Engineer: The site centres on a serine, the one that normally carries the phosphopantetheine arm of our target, a Bacteroides acyl carrier protein.

The target is: MDIKCEIISVIARTLNVEESVITMEMAAGDIEQWDSMGNVAILTTIENELNVDFPVEDLFELNTVGSIVNKVIELKNV

The starting antibody Fv is: VH: QITLKESGPTLVKPTQTLTLTCTFSGFSLSSSDVIISWIRQPPGKALEWLALIFANDKTINNPSLKSRLTVTKDTSKNQVVLTMTNMDPVDTATYYCARAEDGIGFVYWGQGTLVTVSS VL: DIQMTQSPSSLSTSVGDRVTITCRASQGIYKFLAWYQQKPGKAPKLLIYEASKLQSGVASRFSGSGSGTDFTFTISSLQPEDVATYFCQQALLFPETFGQGTKLEIK

In silico complex, binder last:
Amino acid sequence: MDIKCEIISVIARTLNVEESVITMEMAAGDIEQWDSMGNVAILTTIENELNVDFPVEDLFELNTVGSIVNKVIELKNV
Amino acid sequence: QITLKESGPTLVKPTQTLTLTCTFSGFSLSSSDVIISWIRQPPGKALEWLALIFANDKTINNPSLKSRLTVTKDTSKNQVVLTMTNMDPVDTATYYCARAEDGIGFVYWGQGTLVTVSS
Amino acid sequence: DIQMTQSPSSLSTSVGDRVTITCRASQGIYKFLAWYQQKPGKAPKLLIYEASKLQSGVASRFSGSGSGTDFTFTISSLQPEDVATYFCQQALLFPETFGQGTKLEIK
Repeated sequence: MDIKCEIISVIARTLNVEESVITMEMAAGDIEQWDSMGNVAILTTIENELNVDFPVEDLFELNTVGSIVNKVIELKNV
Repeated sequence: QITLKESGPTLVKPTQTLTLTCTFSGFSLSSSDVIISWIRQPPGKALEWLALIFANDKTINNPSLKSRLTVTKDTSKNQVVLTMTNMDPVDTATYYCARAEDGIGFVYWGQGTLVTVSS
Repeated sequence: DIQMTQSPSSLSTSVGDRVTITCRASQGIYKFLAWYQQKPGKAPKLLIYEASKLQSGVASRFSGSGSGTDFTFTISSLQPEDVATYFCQQALLFPETFGQGTKLEIK
């Protein structure tokens, strides 16, 4: 499965929106449920489903679709 | 009814480790997607968010305090525990535990416990 | 970190007066702002969330408005029991941060 597609699926399910509305440029705040708690819910769901562990610092900085995708790709290379 | 209560020492000496316990009633840590935060307030100053713990035991610490904080939970006692190392007089504050409601904010707070750090 | 700045730091006014407190975020936070009331020796009480939504059980004289960086909290007619410190909190990004507070007193 494509990592981008998996992450968009997680975001859509977590925020209860259609996958089709999600773009790589979207960030926390662009969708009503995507506040601080929603962002952490997205990231922790990604950790569980894709078997990655985000560094704690990244939980404060990973707030765009693109940044999350890029970080997961990076973590999967190790 | 949902209640939270902080317990622990009210006086610690500089360099000592603080351990505070938050005890819950009216809900279970094991049965929900509950997020518990620790928040402190120095006398006369703004609240400062310290850390949180998720239902799955993942924790996030405020980066300004990062390695000093540990948050754990004991689901059998329905408790969350904050440990904060190397206490200093500037850490004198009222310490609260709080539960956020999804999409709303910190709706449930403990009464707070004043921790004084002095020689 | 997103910094929250409140104005004024203190305010003294009369029962029945309209009270306005402002909060400014150091970057856009859309509508993800909450307002709390805190009385001496007590835990904060959530009044307003998402900039303008009234929390359950909170009196209708309390209101909030704004989006982006500039937010306003209003008490339409001050009551004696409203003497407290009021502060805002951003909820867009961790660490969630709080304003320094506005102490409200009655003349």

Analyst: Every structure and binding effect here is a model prediction, not an experimental finding. Numbering is sequential along each chain. Antibody residues are marked VH or VL, and the rest are the target's. The parent is the best design so far.

Engineer: Is VL leucine 92 to proline better, worse or the same for binding?

Analyst: Predicted to be far worse. VL Leu92 rests against Ala28 and shares a backbone hydrogen bond with Ser36. The variant has no reliable placement, perhaps because proline's ring distorts this stretch of CDR-L3.

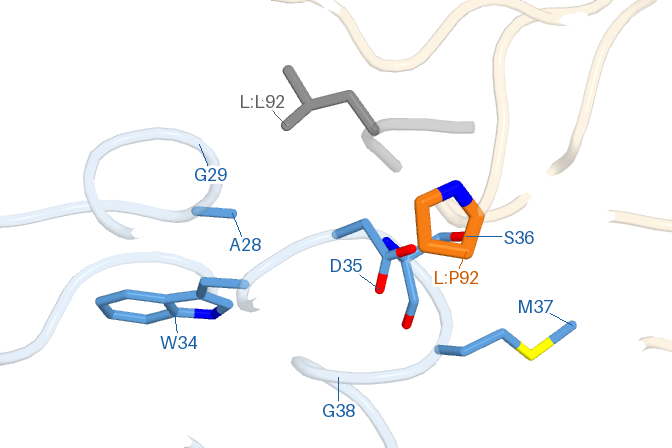
VL leucine 92 to proline, overlaid on the parent's pose near Ala28 and Ser36, with the old side chain gray, the new one orange and target residues blue. The close-ups each come from a single predicted structure, whose polar contacts are dashed; a bond that most other predictions lack is treated as absent in the text.

Engineer: Briefly, VL phenylalanine 32 to leucine?

Analyst: Little predicted effect, so the parent stays. This CDR-L1 position keeps Gly29 and Asp35 but loses Glu32, suggesting that contact is dispensable.

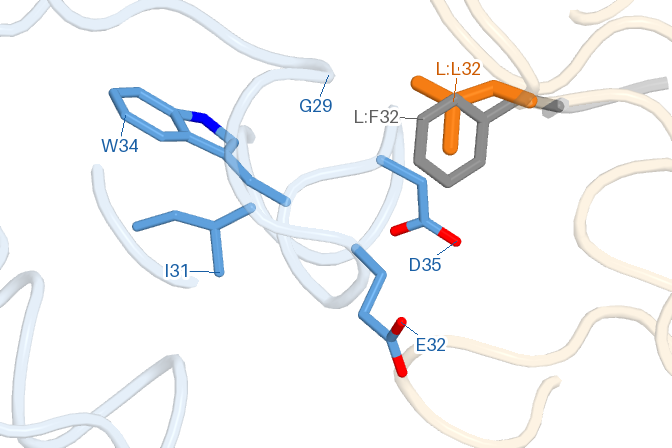
VL phenylalanine 32 to leucine, with target Gly29, Glu32 and Asp35.

Engineer: Is VL alanine 91 to arginine favourable or unfavourable?

Analyst: Favourable in the prediction, and it becomes the parent. Both residues hydrogen-bond to Ser36 through their backbone, but arginine adds a salt bridge from CDR-L3 to Asp35. Pairing with that negative charge probably explains the gain.

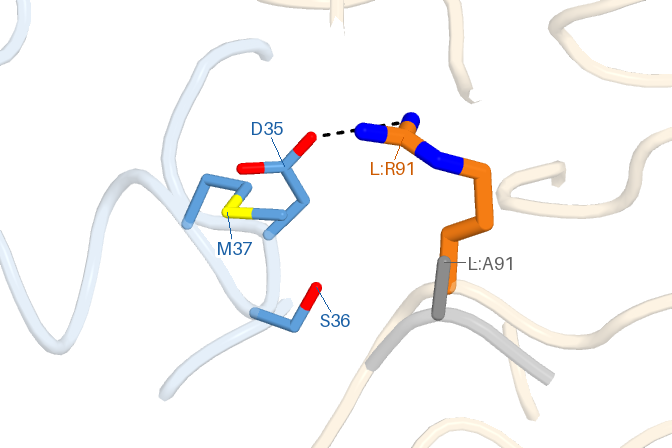
VL alanine 91 to arginine, with target Asp35 and Ser36.

Engineer: How does VH alanine 100 to tryptophan compare with the parent?

Analyst: About the same, as modelled. Alanine in CDR-H3 only grazes Met37, whereas tryptophan packs against it, and VH Trp49 gains contact with Phe60. The added packing brings no evident benefit and isn't kept.

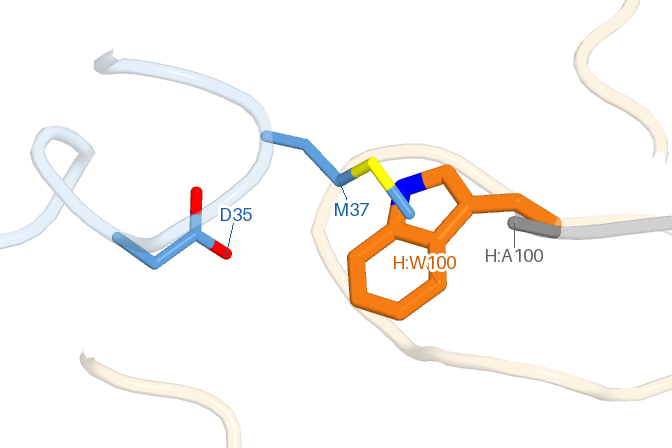
VH alanine 100 to tryptophan, with target Asp35 and Met37.

Engineer: What does VH lysine 58 to tyrosine do to binding?

Analyst: Essentially nothing is expected, so lysine stays in CDR-H2. Both touch Thr44, and the salt bridge to Glu47 becomes a hydrogen bond, apparently an even trade.

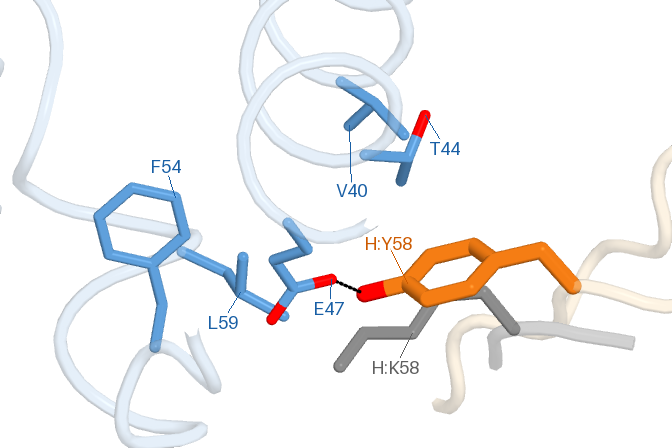
VH lysine 58 to tyrosine, with target Thr44 and Glu47.

Engineer: Take VH isoleucine 35 to threonine, VH glycine 103 to leucine and VL phenylalanine 32 to tyrosine together. Favourable or unfavourable?

Analyst: Predicted unfavourable. VH Thr35 still meets Met37, and VH Leu103 exchanges a glancing contact with Asp35 for packing against Gln33. VL Tyr32 adds hydrogen bonds to the backbone of Ile31 and Glu32. However, VH Leu52 loses Met37. That may matter, but no single substitution can be blamed.

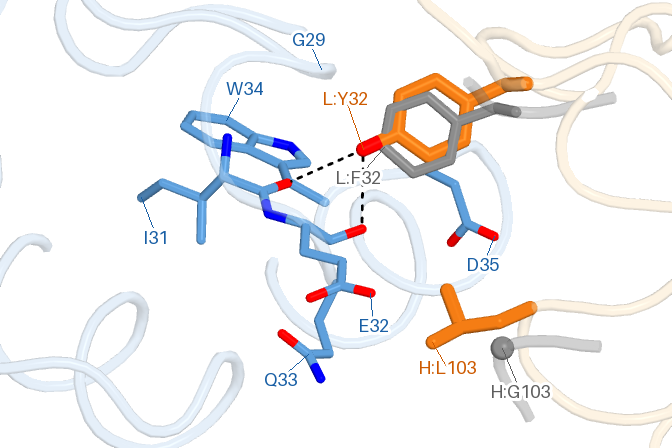
VL phenylalanine 32 to tyrosine and VH glycine 103 to leucine, with target Ile31, Glu32 and Gln33.

Engineer: Is VH glycine 103 to tyrosine better, worse or the same?

Analyst: Computed to be about the same, so glycine remains. It merely brushes Asp35, while tyrosine lies against Gln33, a contact that seems to offer little.

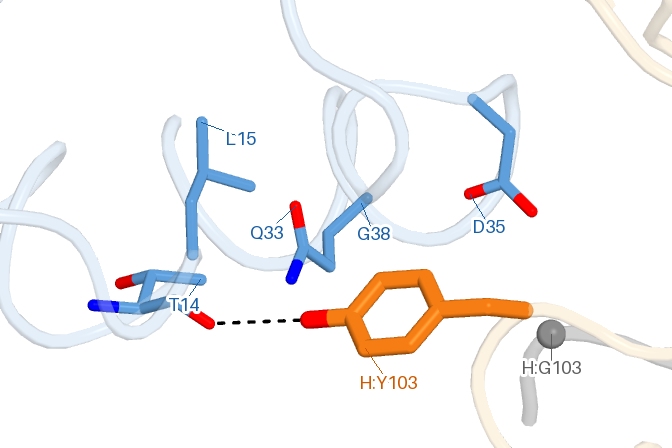
VH glycine 103 to tyrosine, with target Gln33 and Asp35.

Engineer: And VL phenylalanine 94 to leucine?

Analyst: It improves predicted binding and is carried forward. Leucine keeps this CDR-L3 position against Ser36, Val40 and Phe60 while giving up Met37. A smaller hydrophobic side chain may fit these helices more comfortably.

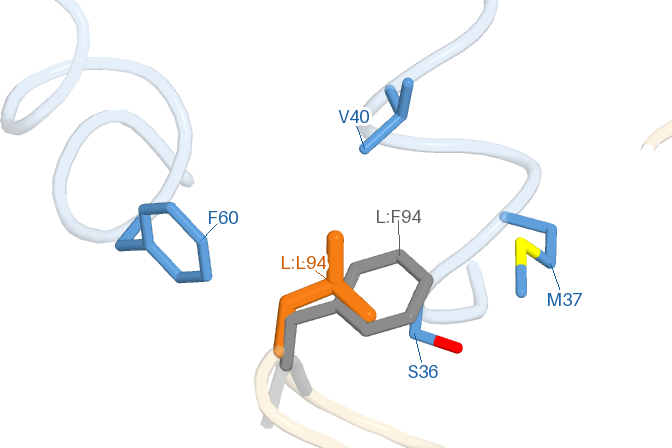
VL phenylalanine 94 to leucine, with target Ser36, Met37, Val40 and Phe60.

Engineer: Would you call VL glutamate 96 to tryptophan favourable or unfavourable?

Analyst: Strongly unfavourable, as modelled. Tryptophan still hydrogen-bonds to Ser36 and also reaches Met37. But VH Leu52 loses Met37, VL Glu50 loses Glu32 and VL Leu94 loses Val40, suggesting that bulk here in CDR-L3 disturbs the wider interface.

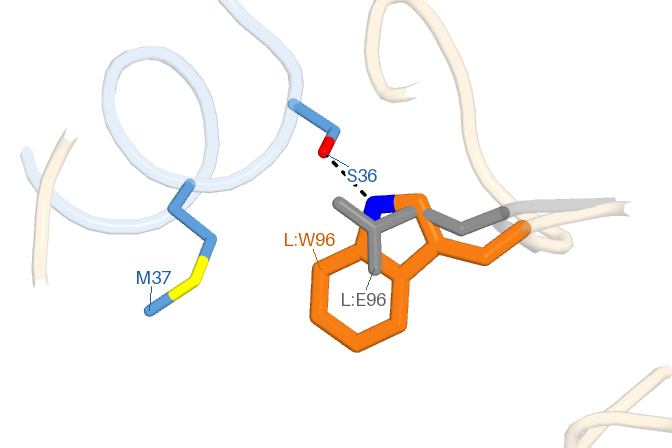
VL glutamate 96 to tryptophan, with target Ser36 and Met37.

Engineer: How does a design with VH phenylalanine 54 to leucine, VL tyrosine 30 to histidine and VL phenylalanine 32 to proline compare?

Analyst: About level in the prediction, so the parent stands. VH Leu54 retains Val40 and Thr44. VL His30 keeps Gly29 but drops the hydrogen bond to Asp30, and VL Pro32 holds Asp35 while losing Gly29, Glu32 and Trp34. Opposing effects could be cancelling.

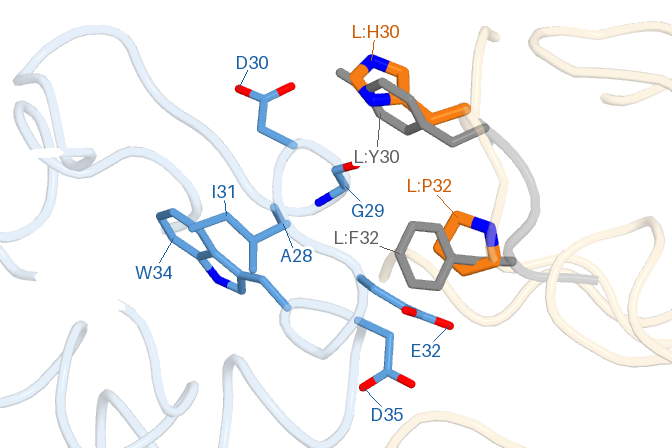
VL phenylalanine 32 to proline and VL tyrosine 30 to histidine, with target Gly29, Asp30 and Asp35.

Engineer: Briefly, VL lysine 53 to arginine?

Analyst: No appreciable effect is predicted, and lysine stays. CDR-L2 loses its salt bridge to Glu32, and VL Glu50 also loses contact there. Separating those like charges might offset the cost.

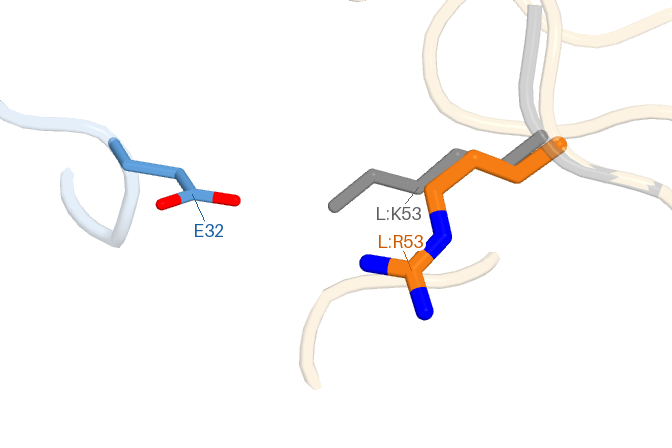
VL lysine 53 to arginine, with target Glu32.

Engineer: Is combining VH phenylalanine 54 to leucine, VH alanine 55 to glycine and VL leucine 92 to methionine favourable or unfavourable?

Analyst: Expected to be unfavourable. VH Leu54 keeps its contacts, and VH position 55 has no stable ones either way. VL Met92 only skims Ala28, Asp35 and Ser36, without the backbone hydrogen bond. That loss is a plausible cause, though this design doesn't isolate it.

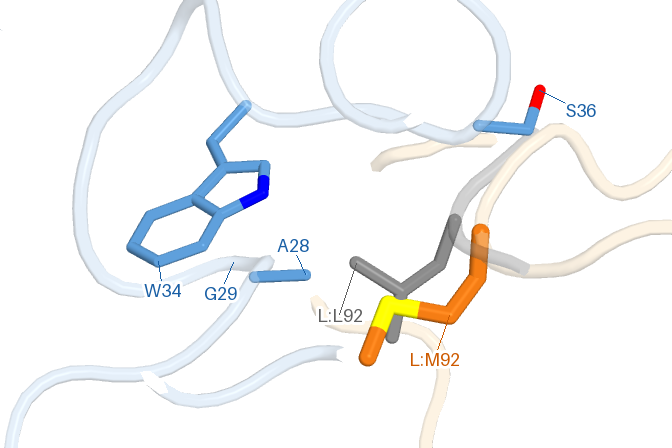
VL leucine 92 to methionine, with target Ala28 and Ser36.

Engineer: Is VL glutamate 96 to phenylalanine better, worse or the same?

Analyst: Worse, by prediction. The ring trades the Ser36 hydrogen bond and packing for Met37, and VL Leu94 again loses Val40. Since tryptophan keeps that bond and still suffers, bulk or the lost charge is the likelier shared problem.

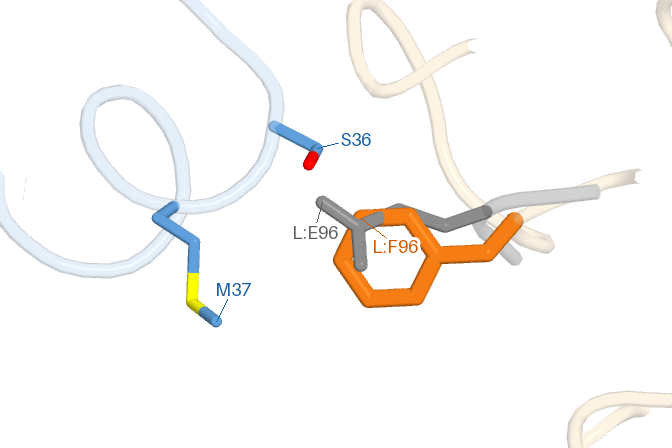
VL glutamate 96 to phenylalanine, with target Ser36 and Met37.

Engineer: What does VL tyrosine 30 to histidine do alone?

Analyst: It improves modelled binding and joins the parent. The smaller CDR-L1 ring stays against Gly29 and gives up the hydrogen bond to Asp30. These contacts don't explain the gain.

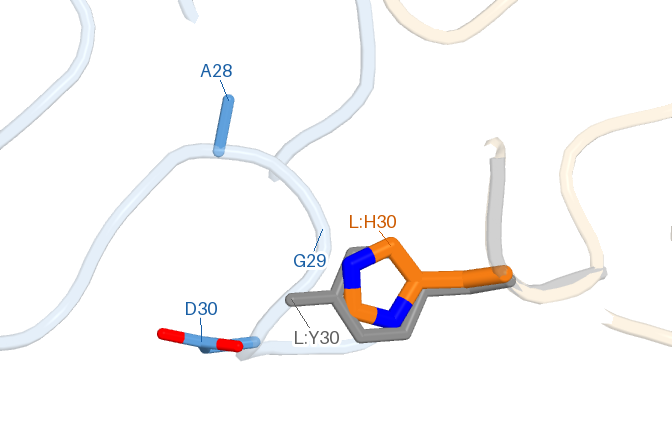
VL tyrosine 30 to histidine, with target Gly29 and Asp30.

Engineer: VH isoleucine 35 to aspartate, VH phenylalanine 54 to leucine and VH alanine 100 to tyrosine: favourable or unfavourable?

Analyst: Predicted favourable, and all three are kept. VH Asp35 in CDR-H1 still touches Met37, and VH Leu54 in CDR-H2 still meets Val40. Where alanine has no lasting contact, VH Tyr100 packs against Met37 and hydrogen-bonds to the target's Asp35. A ring with a hydroxyl may suit that mixed surface, but the credit belongs to the group.

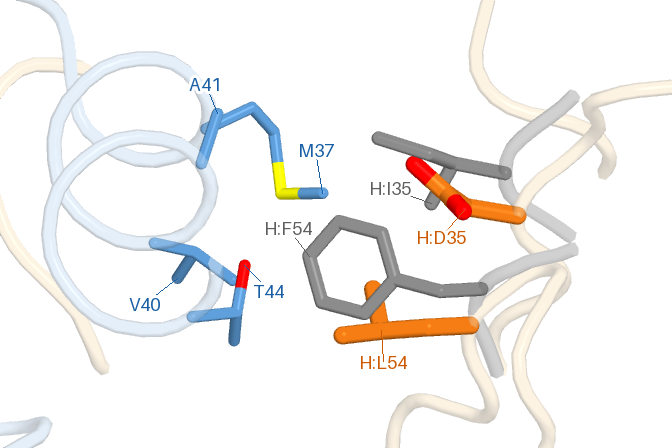
VH phenylalanine 54 to leucine and VH isoleucine 35 to aspartate, with target Met37 and Val40.

Engineer: Which design is best overall?

Analyst: That one, carrying VH Asp35, VH Leu54, VH Tyr100, VL His30, VL Arg91 and VL Leu94. Its predicted binding is far better than the start's, and its interface is confidently modelled.

Its sequence is: VH: QITLKESGPTLVKPTQTLTLTCTFSGFSLSSSDVDISWIRQPPGKALEWLALILANDKTINNPSLKSRLTVTKDTSKNQVVLTMTNMDPVDTATYYCARYEDGIGFVYWGQGTLVTVSS VL: DIQMTQSPSSLSTSVGDRVTITCRASQGIHKFLAWYQQKPGKAPKLLIYEASKLQSGVASRFSGSGSGTDFTFTISSLQPEDVATYFCQQRLLLPETFGQGTKLEIK

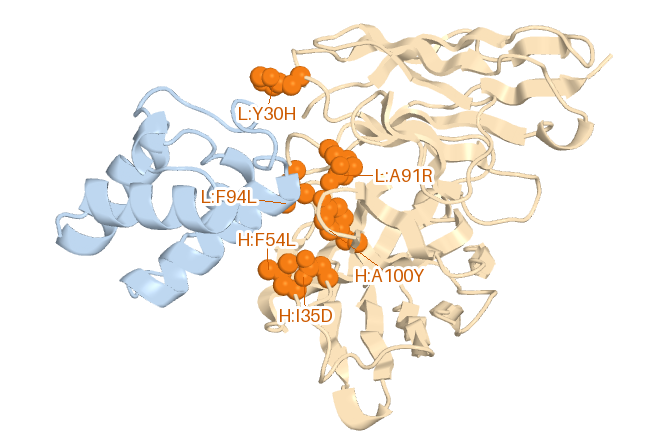
The final complex, with the target pale blue, the binder pale orange and side chains that differ from the start as orange spheres.

Engineer: What does this target want from a binder?

Analyst: The predictions favour a CDR-L3 that holds Ser36 through the backbones of VL Arg91 and VL Leu92 and the side chain of VL Glu96, with the arginine's positive charge beside target Asp35. Over Val40 and Phe60 they favour hydrophobic side chains such as VL Leu94 and VH Ile60, and against Gly29, histidine over tyrosine at VL position 30. VH Tyr100 spans target Asp35 and Met37, though its support comes only in combination.

They argue against proline at VL position 92, possibly methionine there too, and large aromatics at VL position 96. Simply adding bulk against Met37 or Gln33 brings no predicted gain.